# Changing a minibinder against an HTH hxlR-type domain-containing protein

The target is an HTH hxlR-type domain-containing protein from Nocardiaceae.

Target sequence: MDMNARTYGQNCGLARALDLLGERWTLLIMRDLGMGPRRYKDLAEGLPGIGTNLLASRLKSLEEAGVIERIVLPPPASVAAYALTSAGEELRPMLGQLAAWGLRHGAGFDEADMTRAEWIIQGMFARADAGAASRFGGVVQFDVGEESAWIGPSATGIVLRPGAAPTTPKVRLQTDISTLLAVANDEIAVADAMKSGALVVDASAEDLDEFLRVYTLGGVGASAS

Starting binder: MDALERFYEEYRGRDLDEDAALSAYGELRRAARSSPRARRFLEAARRTRDEAELYRLFEEYLR

Here is the predicted structure of the unmutated complex.
Amino acid sequence: MDMNARTYGQNCGLARALDLLGERWTLLIMRDLGMGPRRYKDLAEGLPGIGTNLLASRLKSLEEAGVIERIVLPPPASVAAYALTSAGEELRPMLGQLAAWGLRHGAGFDEADMTRAEWIIQGMFARADAGAASRFGGVVQFDVGEESAWIGPSATGIVLRPGAAPTTPKVRLQTDISTLLAVANDEIAVADAMKSGALVVDASAEDLDEFLRVYTLGGVGASAS
Amino acid sequence: MDALERFYEEYRGRDLDEDAALSAYGELRRAARSSPRARRFLEAARRTRDEAELYRLFEEYLR
């Protein structure tokens, strides 16, 4: 085995990260596992075009690197899945920042491309302050067309998960994917989307005001200052 | 309802929803990073061999 063929050979934190994560598909696998445990079939379905051998190889490498691990639910479910380790969880907020950068500087929306609401939400909240989110204390649910996702505070920043919120959300937002993307990219002001009904918010006035201070909906990838 | 209670609710249901159970288990794993109760439950649950053992753990850790 040629270890040098698999590394940049540089004493540099970025180069070391790329030695682990720099191959095609790898960061997208980490993206999906950052949103909760996934069975092999879930990962395969979420990454159309990845070959079976390549997915298995990437998962093995990530497991050997200690950033993911296999888990098995207790009986009777006994479901086997992959999940982030503590080391893998540290990467999650960085992936959000990369997603925000990509939304600003990458190719624009293409109707022929696959879209998931959670990918846009990840970029929107990449720089949210974990302390402020913890003081807010509640979860926020997004209903985006037929998709649902929620965000809330965690020890490593903001957790984002597909599906229904685990508790009654303090704030529920209802919209569609095109409006969500337009708001994220500052193409439509949040206030205008709410006034038109394109973005419907179910919250008390106090919770809404606090939500908007803690979680900036627009300016994806913008500096906090 | 904390992460352990939610995981229990998914497992006590008549028809086990594997997607919901996996999601709830994932949230319990996150909680275990800061909750000794959740962490100890997960360590014990990995050793269970049947549903009866798991329910005994739920009873122990939810009370």

All structures and binding effects here are computed rather than measured, so they may be mistaken.

1. Problem: The template, meaning the best design so far, is initially the starting binder. Would L54R, in its fourth helix, be a predicted upgrade for binding? Solution: No, a large downgrade. L54 rests against target P74, whereas the arginine candidate cannot be placed on the target reliably. A long, charged side chain probably suits this nonpolar proline surface poorly.

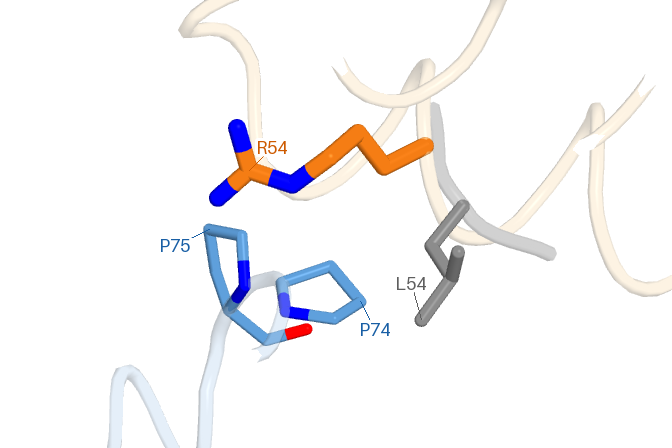
L54R is laid onto the template's pose near target P74 and P75, with the old side chain gray, the new one orange and target residues blue. Only one of the repeated predictions is pictured each time, with dashes for its possible hydrogen bonds; a bond that most other predictions lack is treated as absent in the text.

2. Problem: Classify E27A, in the binder's second helix, by its predicted effect on affinity. Solution: Affinity-reducing. E27 lies against target W150 and forms a salt bridge with target R161. Alanine keeps neither contact, presumably because it lacks both reach and charge. Nearby, binder R30 trades its packing on target V159 for a hydrogen bond to the backbone of target G34.

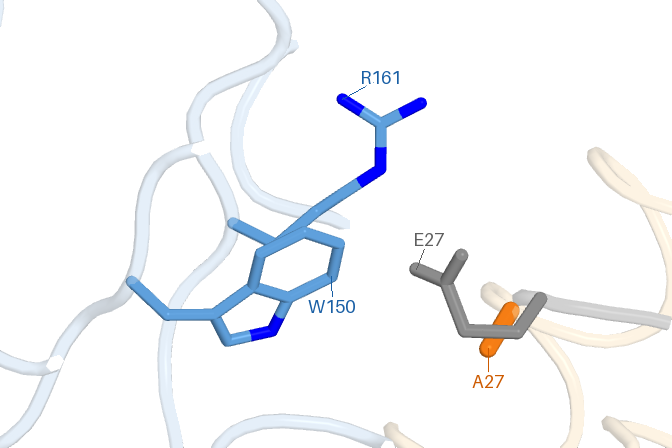
E27A is shown with target W150 and R161.

3. Problem: Is R30E, also in helix 2, predicted to harm binding? Solution: No, it looks beneficial. R30 pairs with target E89 but sits close to the positive target residues R92 and R161. Glutamate keeps the packing on target V159 and hydrogen-bonds to target S154 and T156. Relief of positive-charge repulsion plausibly outweighs its own unfavorable proximity to E89. Binder Y11 also gains contact with target A77. This candidate becomes the template.

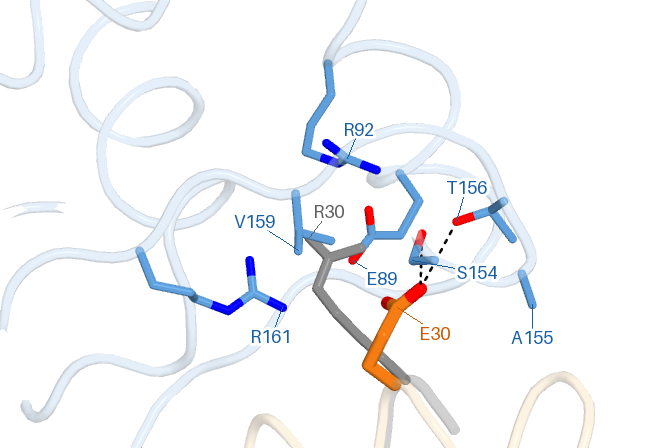
R30E is shown with target E89, R92, S154, T156, V159 and R161.

4. Problem: Rank D50N, in the loop before helix 4, against the template: which is predicted to bind more strongly? Solution: Neither; they look equivalent. Aspartate and asparagine both just graze target P75, so charge here seems unimportant. Binder E30 gains a salt bridge with target R161, without evident benefit. The change is not kept.

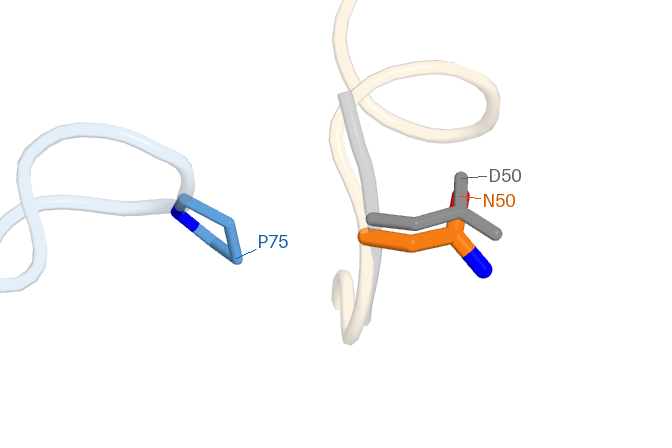
D50N is shown with target P75.

5. Problem: Were the binder to carry the loop change S35N, how would its predicted binding fare? Solution: Likely on par with the template. Neither serine nor asparagine makes lasting contact with the target, which probably explains the indifference. S35 stays.

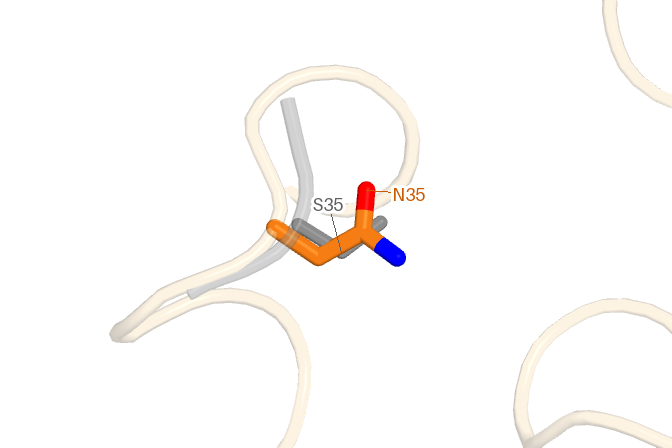
S35N is shown with no target residue close enough to draw.

6. Problem: After Y25F, in helix 2, is the binder predicted to attach better than before? Solution: No, about as before. Both rings lie against target I71, L73 and P74. This nonpolar patch appears to use the ring and have little need for the hydroxyl. The template retains tyrosine.

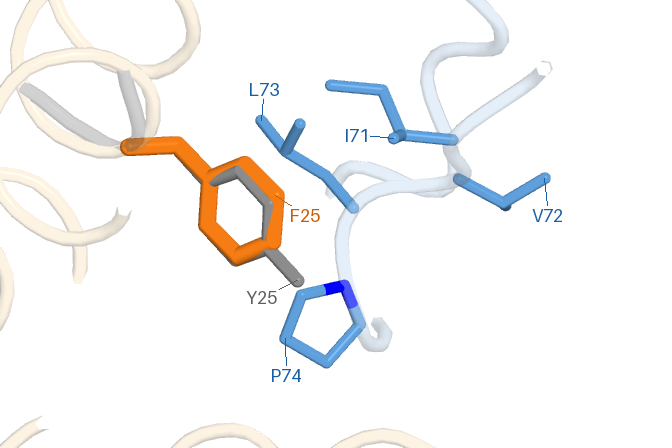
Y25F is shown with target I71, V72, L73 and P74.

7. Problem: Suppose R29F is made in helix 2. Would that be a predicted upgrade? Solution: No, a large downgrade. R29 forms a salt bridge with target E69, hydrogen-bonds to the backbone of target L84 and leans on target I71. Phenylalanine touches target E69, I71 and A83 but can make neither polar bond, the likely source of the penalty. Packing of binder L16 on target P76 and binder E27 on target R161 also disappears.

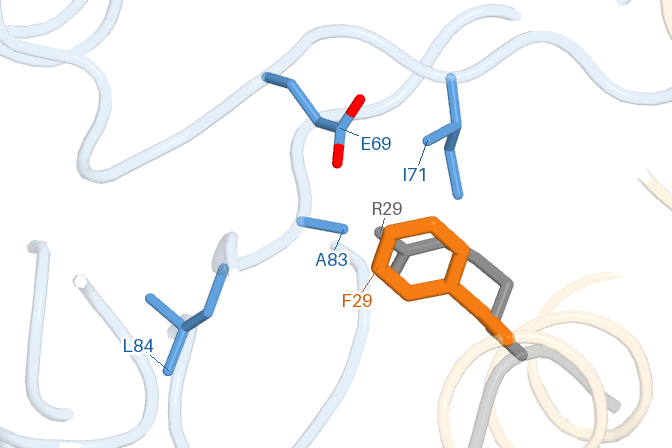
R29F is shown with target E69, I71, A83 and L84.

8. Problem: Classify D19Q, early in helix 2, as enhancing, reducing or neutral for predicted affinity. Solution: Affinity-reducing. The salt bridge from D19 to target R39 becomes a hydrogen bond, and binder L22 loses its contact with that arginine. A neutral amide seems an inadequate substitute for a negative charge here.

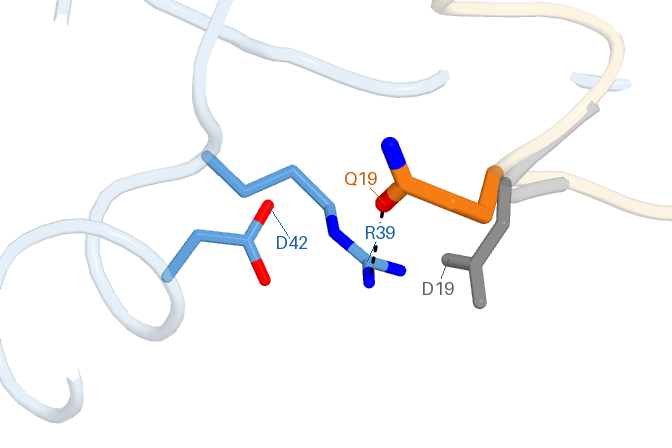
D19Q is shown with target R39 and D42.

9. Problem: Is L54A expected to harm binding? Solution: Yes, it is likely harmful. Leucine covers target P74, while alanine only brushes target P75. Binder Y25 loses P74 too, although binder Y11 gains P75. A methyl group is probably too small to fill the space beside these prolines.

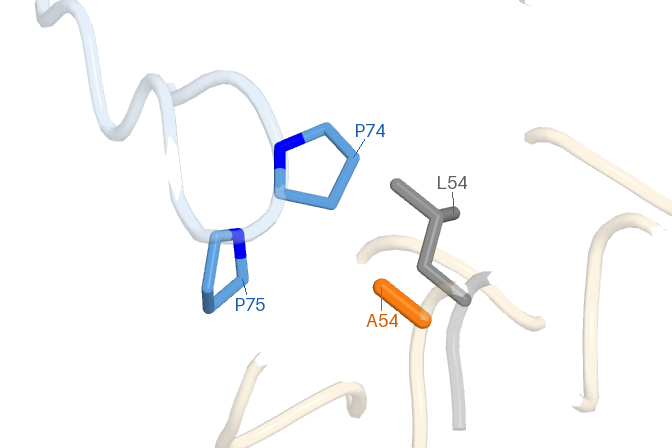
L54A is shown with target P74 and P75.

10. Problem: Which is predicted to bind more strongly, the template or a candidate with E18Y at the start of helix 2? Solution: The template, by a wide margin. E18 pairs with target R39 and rests on target V79. With tyrosine, no dependable binding arrangement emerges. The ring's bulk or the missing charge could be responsible, and this candidate cannot separate them.

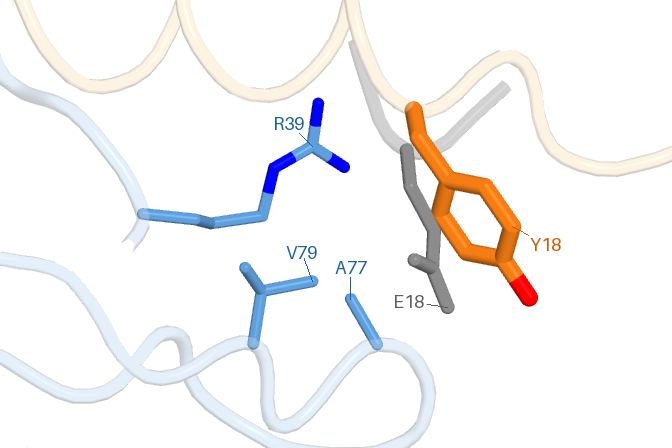
E18Y is laid onto the template's pose near target R39, A77 and V79.

11. Problem: With E27G, how would the binder fare in the prediction? Solution: Likely worse than the template. Like alanine, glycine gives up the packing on target W150 and the salt bridge with target R161. Its flexibility may also loosen the helix, but the lost contacts offer an explanation common to both changes.

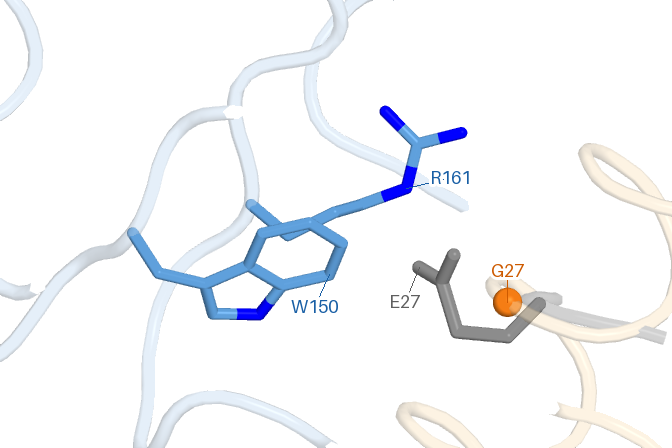
E27G is shown with target W150 and R161.

12. Problem: Does the modelled binder attach better after D19W? Solution: No, it attaches less well. Tryptophan lies against target R38 and D42, and binder L22 also reaches R38, but the salt bridge with target R39 is gone. Together with D19Q, this suggests that neither added packing nor a neutral hydrogen bond replaces the charge pair.

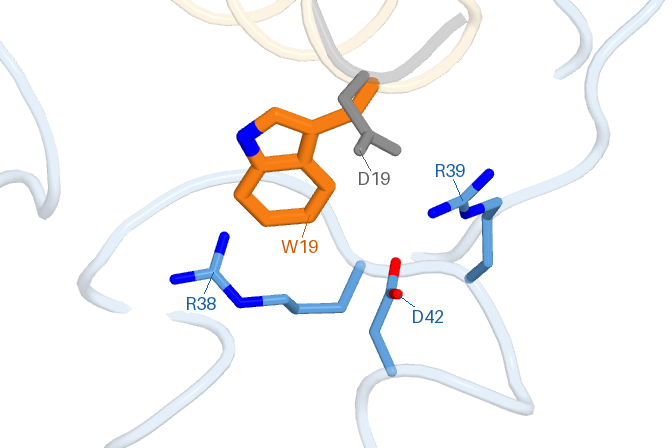
D19W is shown with target R38, R39 and D42.

13. Problem: Would swapping in Y25N upgrade predicted binding? Solution: No, it is a large downgrade. The tyrosine ring spans target I71, L73 and P74, whereas the asparagine candidate finds no convincing fit. Since phenylalanine is tolerated, the likely requirement is a broad nonpolar surface, which a small amide lacks.

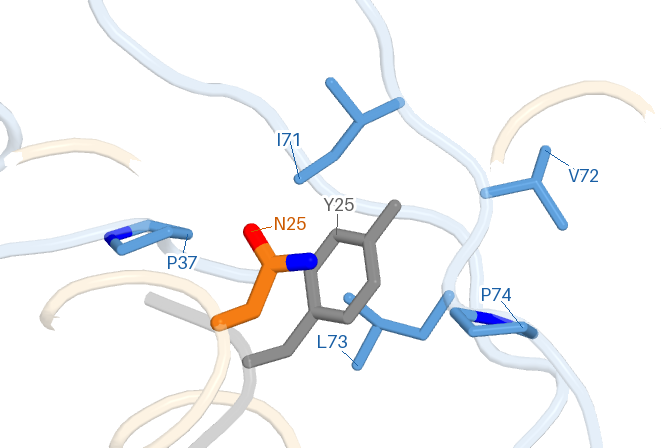
Y25N is laid onto the template's pose near target I71, L73 and P74.

14. Problem: How should the predicted affinity effect of E27R be classified? Solution: Affinity-reducing. Arginine still touches target W150 and reaches target P166, but cannot form the salt bridge with target R161. Elsewhere, binder L22 gains target L73 and binder E30 pairs with target R92, while binder F7 loses target P74 and binder Y11 and L16 lose target A77. All the replacements at position 27 remove its negative charge, which points to the R161 pairing as important.

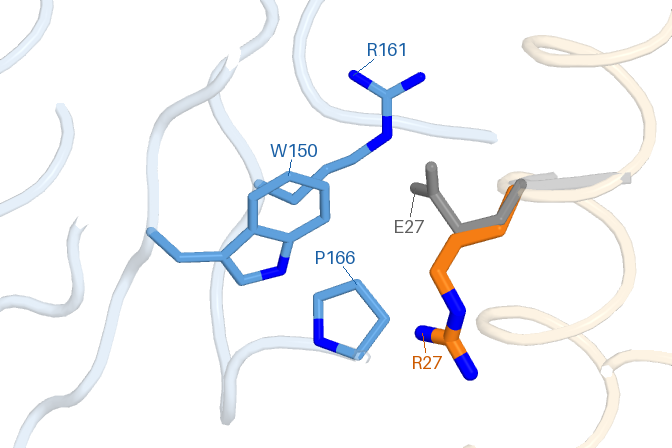
E27R is shown with target W150, R161 and P166.

15. Problem: Is L54I likely to harm computed binding? Solution: No, it is likely beneficial. Isoleucine keeps leucine's contact with target P74 and adds target P75. Binder R49 now meets P75 and hydrogen-bonds to the backbone of target L73, and binder L22 gains target V79. Binder Y11 loses target A77, binder L16 loses target P76, and binder E18 loses its salt bridge with target R39. Given the arginine and alanine results, a sizeable nonpolar side chain seems necessary, and isoleucine's branching may fit the prolines better. This candidate becomes the template, carrying R30E with it.

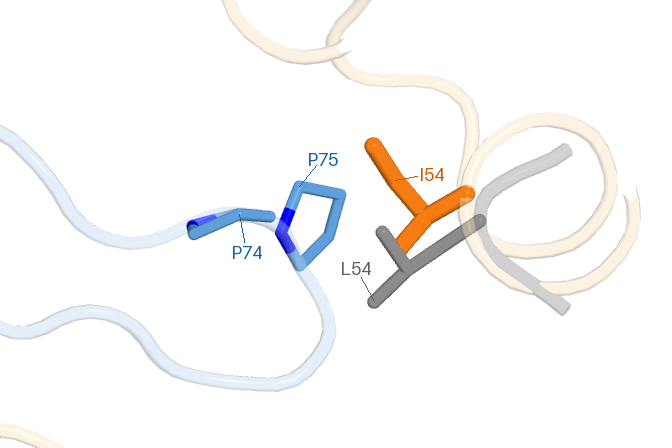
L54I is shown with target P74 and P75.

16. Problem: Rank L22K, in helix 2, against the template for predicted binding strength. Solution: The template is far stronger. L22 nestles among target P37, R39, V79 and A81, while the lysine candidate yields no trustworthy complex. Placing a positive charge in this largely nonpolar site, next to an arginine, is probably costly.

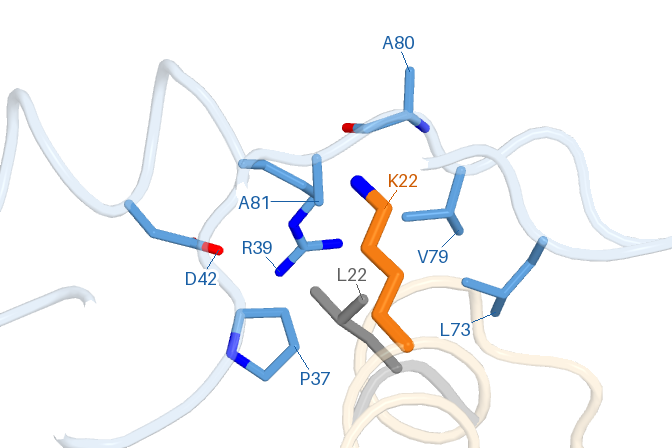
L22K is laid onto the template's pose near target P37, R39, V79 and A81.

17. Problem: Were the binder to carry E18D, how would its expected binding compare? Solution: Likely on par. Both acids touch target V79, and neither pairs with target R39 in this template. That makes bulk a more plausible explanation than a lost salt bridge for the E18Y result. Farther off, binder E30 and R33 lose hydrogen bonds to target T156 and S86 respectively, and R33 gains contact with target E89. E18 stays.

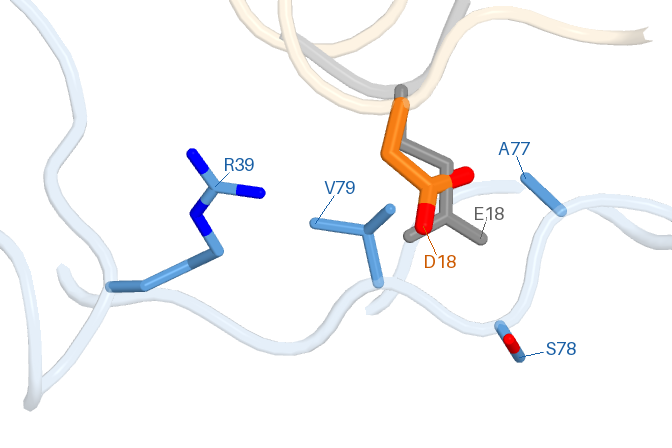
E18D is shown with target R39, A77, S78 and V79.

18. Problem: After E30F, is the binder predicted to attach better? Solution: No, about as before. Phenylalanine gives up the hydrogen bonds to target S154 and T156, but removes the like-charge pairing with target E89 and lies against E89, S154 and V159. Binder R33 exchanges its contacts with target S86 and T156 for a salt bridge with E89. These effects may cancel. That glutamate and phenylalanine do similarly well suggests that much of the gain from R30E comes from removing arginine. E30 stays.

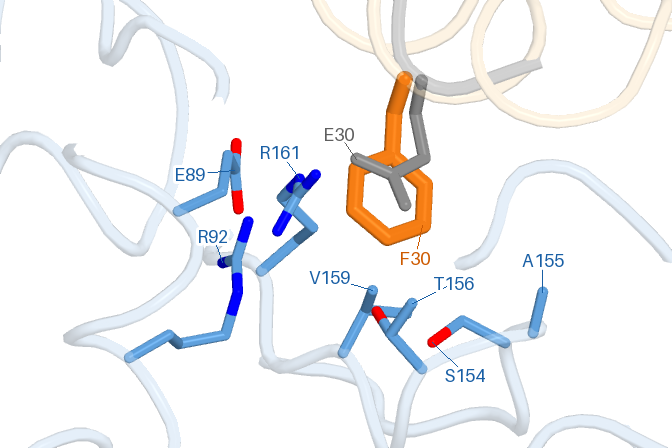
E30F is shown with target E89, R92, S154, T156, V159 and R161.

The best design overall is candidate 15, which carries R30E and L54I and is predicted to bind far better than the starting binder, with a confidently modelled interface.

Final binder: MDALERFYEEYRGRDLDEDAALSAYGELREAARSSPRARRFLEAARRTRDEAEIYRLFEEYLR

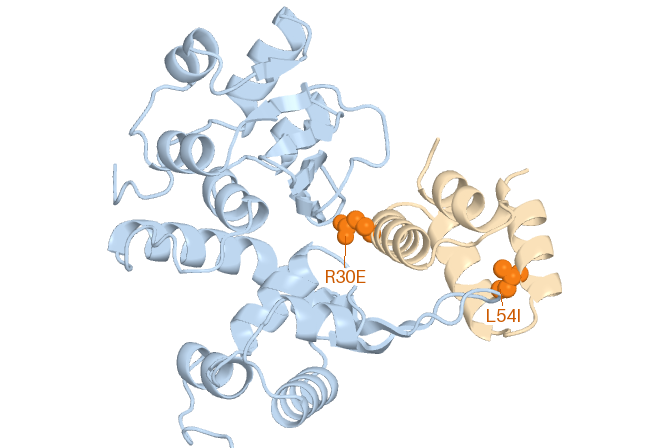
The final complex has the target in pale blue, the binder in pale orange and the changed side chains, E30 and I54, as orange spheres.

The predictions favor a binder that covers this target's nonpolar surfaces. They call for an aromatic ring, tyrosine or phenylalanine, at binder position 25 against target I71, L73 and P74, and for leucine at 22 among target P37, V79 and A81. At 54 they prefer isoleucine to leucine against target P74 and P75. Binder F7 and Y11 also meet this proline-rich loop, though neither is varied here.

Around that packing, the predictions favor matched charges: binder D19 with target R39, binder E27 with target R161, and binder R29 with target E69 and the L84 backbone. Binder position 30 accepts glutamate or phenylalanine and 18 accepts either acid, while asparagine at 35 or 50 makes little difference. They disfavor a positive charge at binder positions 22, 27, 30 or 54, a much smaller side chain at 25 or 54, a bulky ring at 18, and giving up the salt bridges at 19, 27 or 29, even in exchange for new packing.